The target was a DUF2958 domain-containing protein from Atopobiaceae.

Target sequence: MQERLIPDEVAATIPALGATEECEAPLAAVHLFTPAGGWDWYLTEYDPETGEAFGLVRGIETEWGYFSVSEMEGLNCSRGASLVERDLHFAPRPAREFE

Starting minibinder: SAEEERREKGKFKYWSVFFAYVEAGGMSADELEGLLERMIEHFRSLPGYEDVARRLEELLRLVREHRDDPAVIEAIIEAKMRLYYAVRARR

This is the structural model for those sequences.
Amino acid sequence: MQERLIPDEVAATIPALGATEECEAPLAAVHLFTPAGGWDWYLTEYDPETGEAFGLVRGIETEWGYFSVSEMEGLNCSRGASLVERDLHFAPRPAREFE
Amino acid sequence: SAEEERREKGKFKYWSVFFAYVEAGGMSADELEGLLERMIEHFRSLPGYEDVARRLEELLRLVREHRDDPAVIEAIIEAKMRLYYAVRARR
């Protein structure tokens, strides 16, 4: 279970960190989620060099923030299970639809 | 300003991953140690959050000293959850 959550070809399509700062309706390009339910991360920005992302997080609360995809990958690897997965059926759409 | 909002939202970096994995079955001492190290570095870089960084350093020391004690590891996870709510209560 040492799968990259965001393959390079997908990462190339996601705006860089800060790139949507002035955008009124930033597009969520990727949806990461927990299969057990309860958590969703909708990425509007991503830096594949650092693994850092920005977007809308639905969990305890729904809020915009930063989170680390590389941390998710490390924890999945440590557990030997994909506790966070990329939604393979997600079509890019405005992130505010999930607020 | 948008720049100030972005920096302020940085105080929640690593927390969503922490909560999601605790919900899925807790965290091992090794996982918690690694996460705490990254959080300490992060909070040291945020002006006004030096006290949070110091609290995280205390938790890291306890993980390193008690890594084979599941009850202590669970107590540290709970302390980290309480720290989240204290940080969130700041405006």

All structures and effects on binding here came from prediction, so they are informed guesses rather than measurements.

## Candidate 1

We began with F19→K/E31→L in the binder. F19 had rested on target W39 and I60, while E31 lay against target L75, hydrogen-bonded to S78 and formed a salt bridge with R79. Predicted binding was far weaker. No reliable pose emerged; losing either the greasy ring or the charge pair could have been responsible.

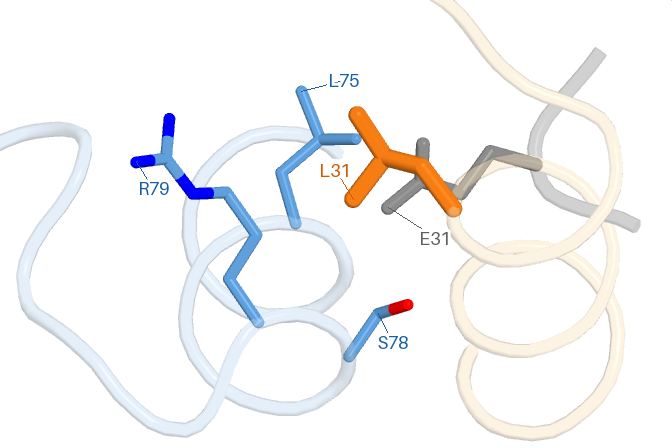
E31→L near target L75, S78 and R79, with the old side chain gray, the new one orange and target residues blue. Each close-up shows one of several predicted models, with close polar atoms joined by dashes; only those that persist from model to model count as bonds in the text.

## Candidate 2

Next came S16→M, in helix 2, where serine touched target W39 and hydrogen-bonded to W41. Predicted affinity decreased. Methionine reached target V57 and E63 instead, suggesting that a small polar group suited the tryptophans better.

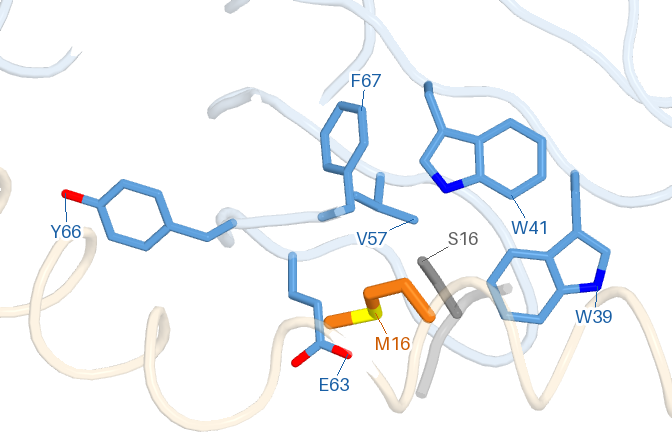
S16→M with target W39, W41, V57 and E63.

## Candidate 3

In A20→L/K80→L, the helix 2 alanine had sat against target W39 and W41, while the helix 5 lysine had no lasting target contact. The modelled interaction got much stronger, and this became the current lead. L20 met target W41, L75 and V84, plausibly filling a hydrophobic hollow. L80 stayed off the interface, and this candidate alone could not divide the credit.

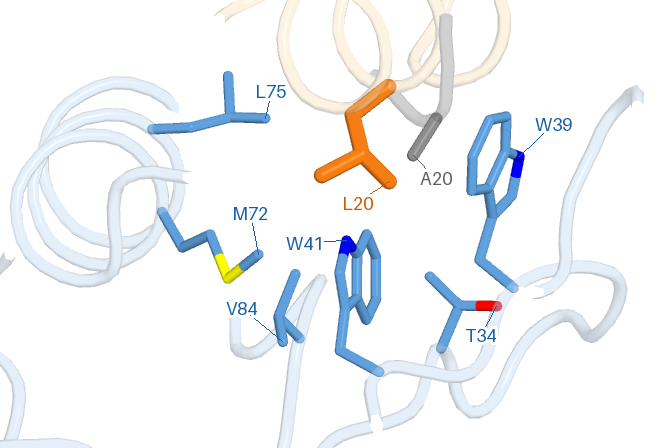
A20→L among target W39, W41, L75 and V84.

## Candidate 4

G10→F replaced a helix 1 glycine that grazed target Y66. It was expected to reduce affinity sharply. The ring settled on Y66, but binder K13 lost that tyrosine and binder F12 left target E63 and G65. The added bulk probably displaced its neighbours.

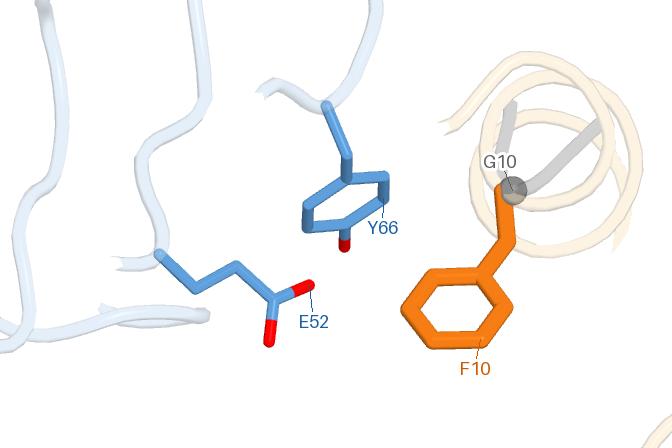
G10→F beside target E52 and Y66.

## Candidate 5

L20→A took out the leucine lying against target W41, L75 and V84, while keeping binder L80. Predicted binding was weaker. Alanine touched only target W39 and W41, supporting the idea that leucine's longer hydrophobic reach contributed to the earlier gain.

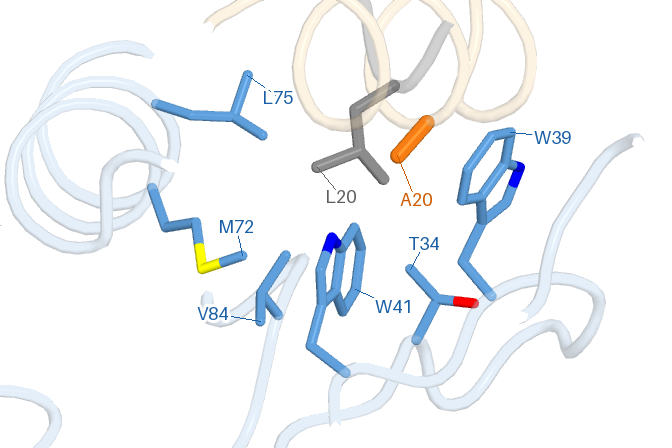
L20→A among target W39, W41, L75 and V84.

## Candidate 6

L20→A/E78→R removed the same leucine and reversed a helix 5 charge that had no steady target partner. Predicted affinity was essentially unchanged, so the current lead stayed. A20 only brushed target T34, W41 and L75, and binder E23 traded target W39 for T34 and A36. R78 apparently offset the loss of leucine, though it made no lasting contact to explain how.

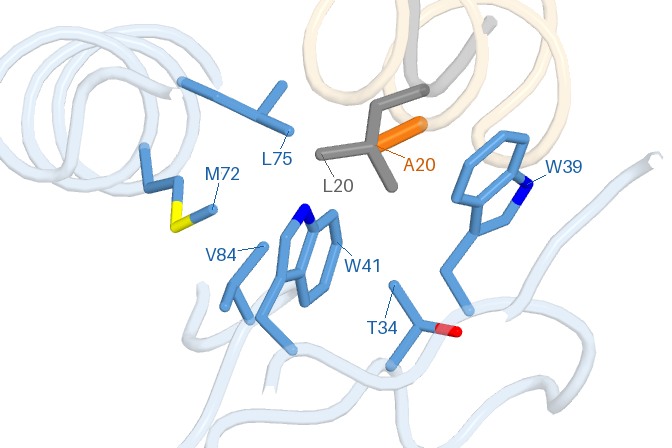
L20→A with target T34, W41 and L75.

## Candidate 7

E3→L/K9→H changed helix 1, where E3 made a backbone hydrogen bond to target E21 and K9 lay across target F54, W64 and Y66. The result was expected to be a weaker binder. L3 hardly reached E21; H9 kept F54 and W64 and bonded to the W64 backbone, but lost Y66. Either loss might have mattered.

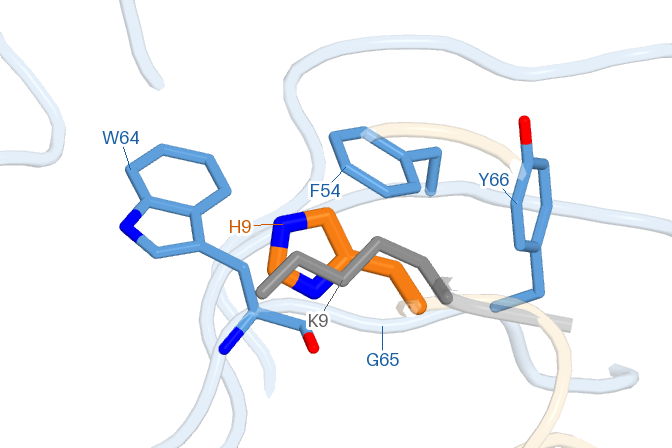
K9→H against target F54, W64 and Y66.

## Candidate 8

A2→R lengthened a residue at the start of helix 1 that touched target E21. Predicted affinity fell steeply. Arginine bonded to the E21 backbone and formed a salt bridge with target E22, yet binder E3, F12 and K13 lost their respective contacts with target E21, G65 and Y66. The new pairing may have pulled the helix out of place.

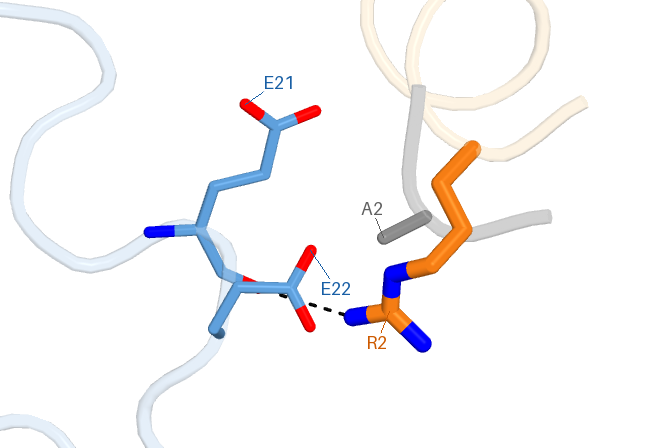
A2→R near target E21 and E22.

## Candidate 9

F19→V/Y21→R exchanged two helix 2 rings, the first resting on target W39 and I60, the second on target L75. The modelled interaction got weaker. Both replacements kept those partners, and R21 paired with target E71 but also approached the positive target R79. That repulsion, or valine's smaller surface, could have been the cost.

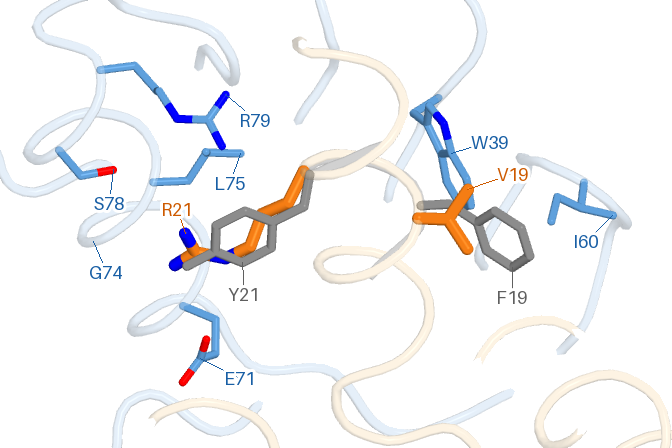
F19→V/Y21→R with target W39, I60, E71, L75 and R79.

## Candidate 10

In G25→W/R38→H, the loop glycine had skimmed target R79, and the helix 3 arginine had formed a salt bridge with target E71. Predicted binding was much weaker. W25 still only skimmed R79, H38 offered E71 just a hydrogen bond, and distant binder R6 lost target E45 and F54. Lost charge and a strained loop were both possible causes.

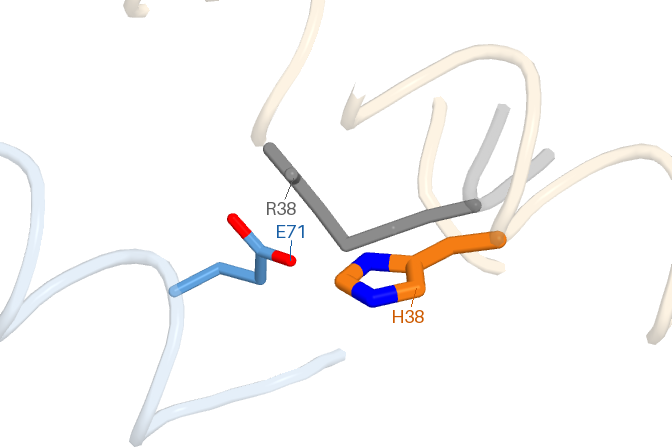
R38→H beside target E71.

## Candidate 11

S45→G removed a helix 3 side chain with no steady target contact. The swap was expected to enhance affinity, and it joined L20 and L80 in the current lead. Glycine made no lasting contact either. Binder R88 gained a hydrogen bond to the target T62 backbone, while binder L20 lost target V84. Any benefit was presumably indirect.

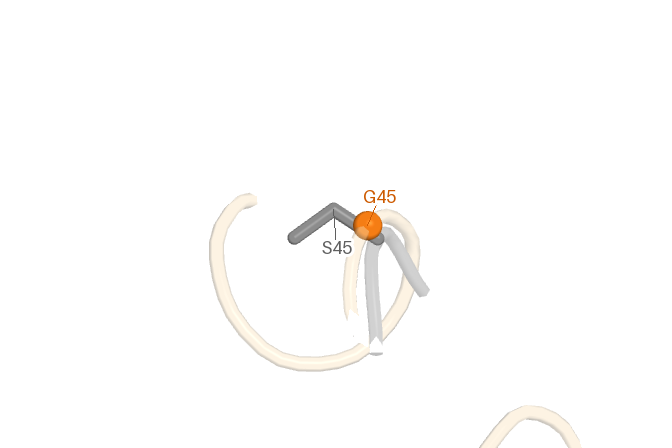
S45→G, with no target residue near enough to draw.

## Candidate 12

F12→A/K13→R altered the end of helix 1 and the following loop. F12 had covered target E63 and G65; K13 had lain on target Y66 and paired with E52. Predicted affinity decreased greatly. A12 lost touch with the target, R13 kept only the salt bridge, and binder R7 took target E45 from binder R6. Reduced packing may have let the helix slip, though neither swap was tested alone.

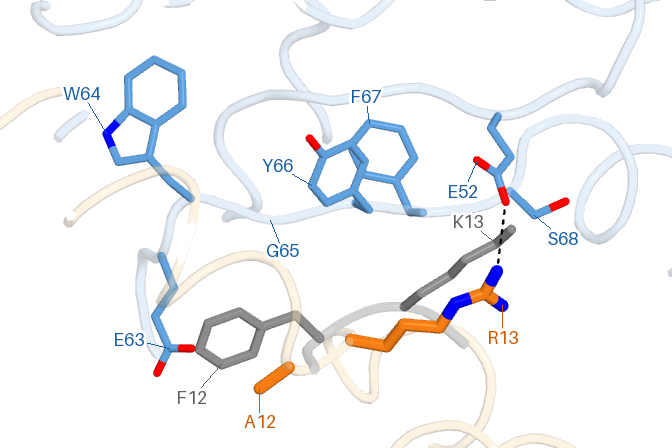
F12→A/K13→R with target E52, E63, G65 and Y66.

## Candidate 13

L35→K put a charge on helix 3, where leucine had only glancing contact with target E71. This was expected to be a far weaker binder. Lysine formed a salt bridge with E71, but binder K9, F12 and A24 lost target Y66, G65 and R79, respectively. Perhaps leucine had supported the binder's own fold.

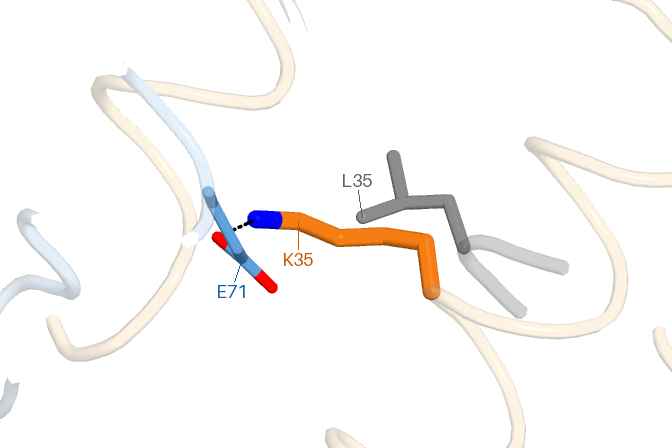
L35→K next to target E71.

## Candidate 14

R6→G removed the helix 1 arginine that lay against target E21, F54 and Y66 and formed a salt bridge with E45. The modelled interaction got far weaker. Glycine merely brushed the aromatic patch, and binder E3 replaced binder K9 on target F54 and W64. Arginine had probably held the helix in position.

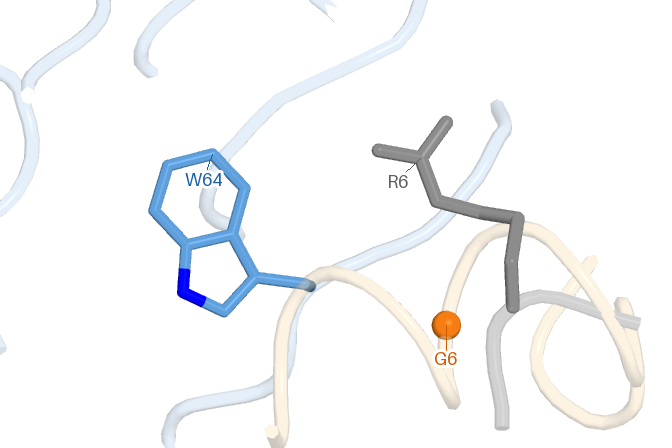
R6→G near target W64, with the old binder laid onto the new pose.

## Candidate 15

R6→E reversed the charge of that arginine, the partner of target E45. Again, predicted binding was much weaker. Glutamate hydrogen-bonded to target Y66 but lost the packing and the salt bridge. An acid was likely a poor match for target E21 and E45.

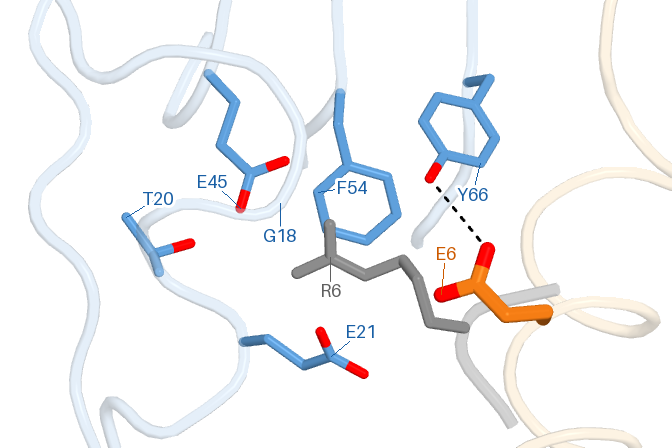
R6→E among target E21, E45, F54 and Y66.

## Candidate 16

K13→H changed only the loop lysine that rested on target Y66 and paired with E52. Predicted affinity decreased. Histidine touched target Y66, F67 and S68, but its link to E52 was just a hydrogen bond. Extra packing apparently could not replace a full positive charge.

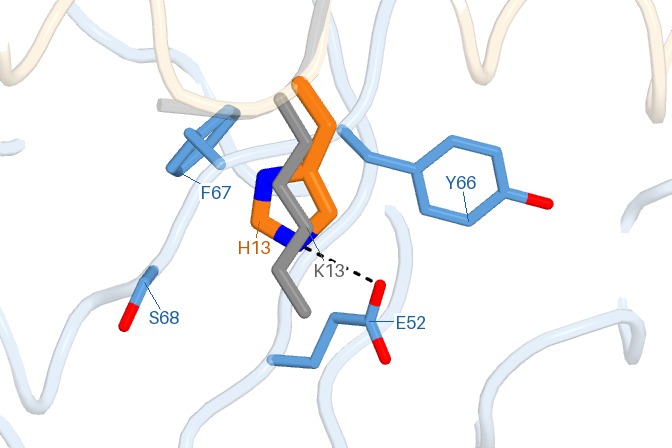
K13→H with target E52, Y66, F67 and S68.

## Candidate 17

F43→Y added a hydroxyl to a helix 3 ring that had no lasting target contact. It was expected to reduce affinity. Tyrosine also stayed off the interface, while binder E3 and Y84 lost hydrogen bonds to target E21 and E63. The hydroxyl may have disturbed internal packing, but the contacts gave no direct explanation.

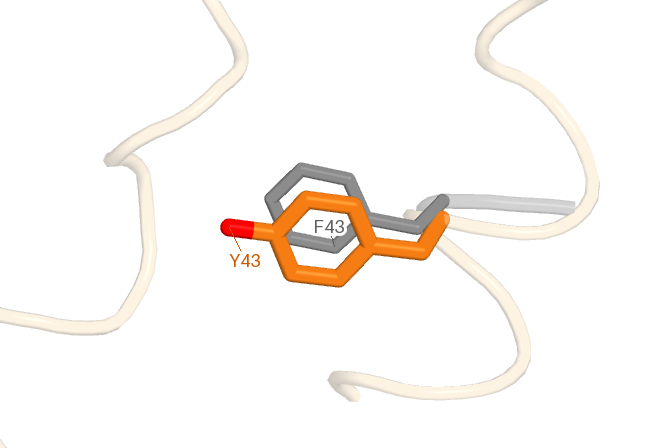
F43→Y, with no target residue close enough to show.

## Candidate 18

R6→V put a short, branched hydrophobe in place of the arginine spanning target E21, E45, F54 and Y66. Predicted affinity dropped sharply. Valine held no steady contact. Like glycine and glutamate, it lacked the combination of length and positive charge that this site seemed to need.

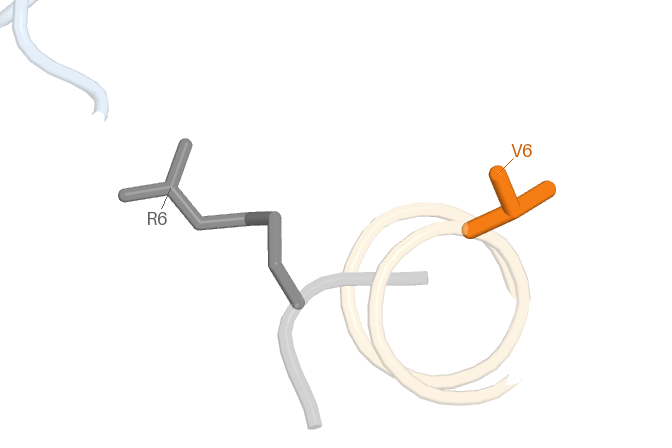
R6→V, with the old binder laid onto the new pose and no target residue near enough to draw.

## What the predictions favored

The best design was candidate 11, carrying A20→L/S45→G/K80→L. Its interface was confidently modelled, and its predicted binding was far stronger than the starting design's.

Final minibinder: SAEEERREKGKFKYWSVFFLYVEAGGMSADELEGLLERMIEHFRGLPGYEDVARRLEELLRLVREHRDDPAVIEAIIEALMRLYYAVRARR

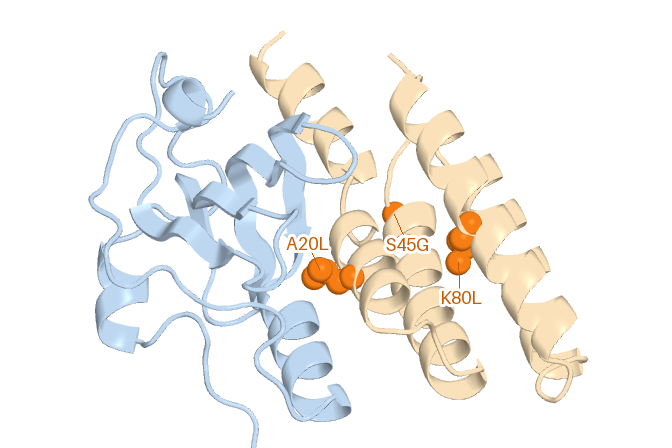
The final complex, target pale blue and binder pale orange, with side chains that differ from the start as orange spheres.

The predictions favored long, positive binder side chains that could lie on the target's aromatic rings while reaching its acids: R6 at target F54, Y66 and E45, and K13 at target Y66 and E52. On helix 2, they favored a small polar residue at 16 for target W41 and leucine at 20 for target W39, W41 and L75.

Binder K9, F12, F19 and Y21 supplied further packing, and binder E31 and R38 paired with target R79 and E71, though all were changed only alongside other swaps. Binder R88, which paired with target E61 and E63, was never varied. Away from the interface, glycine at 45 was preferred to serine, and phenylalanine at 43 to tyrosine.

The swaps to avoid, by these predictions, were those that replaced R6, added bulk at binder positions 10 or 16, or gained a salt bridge at positions 2 or 35 at the expense of established contacts.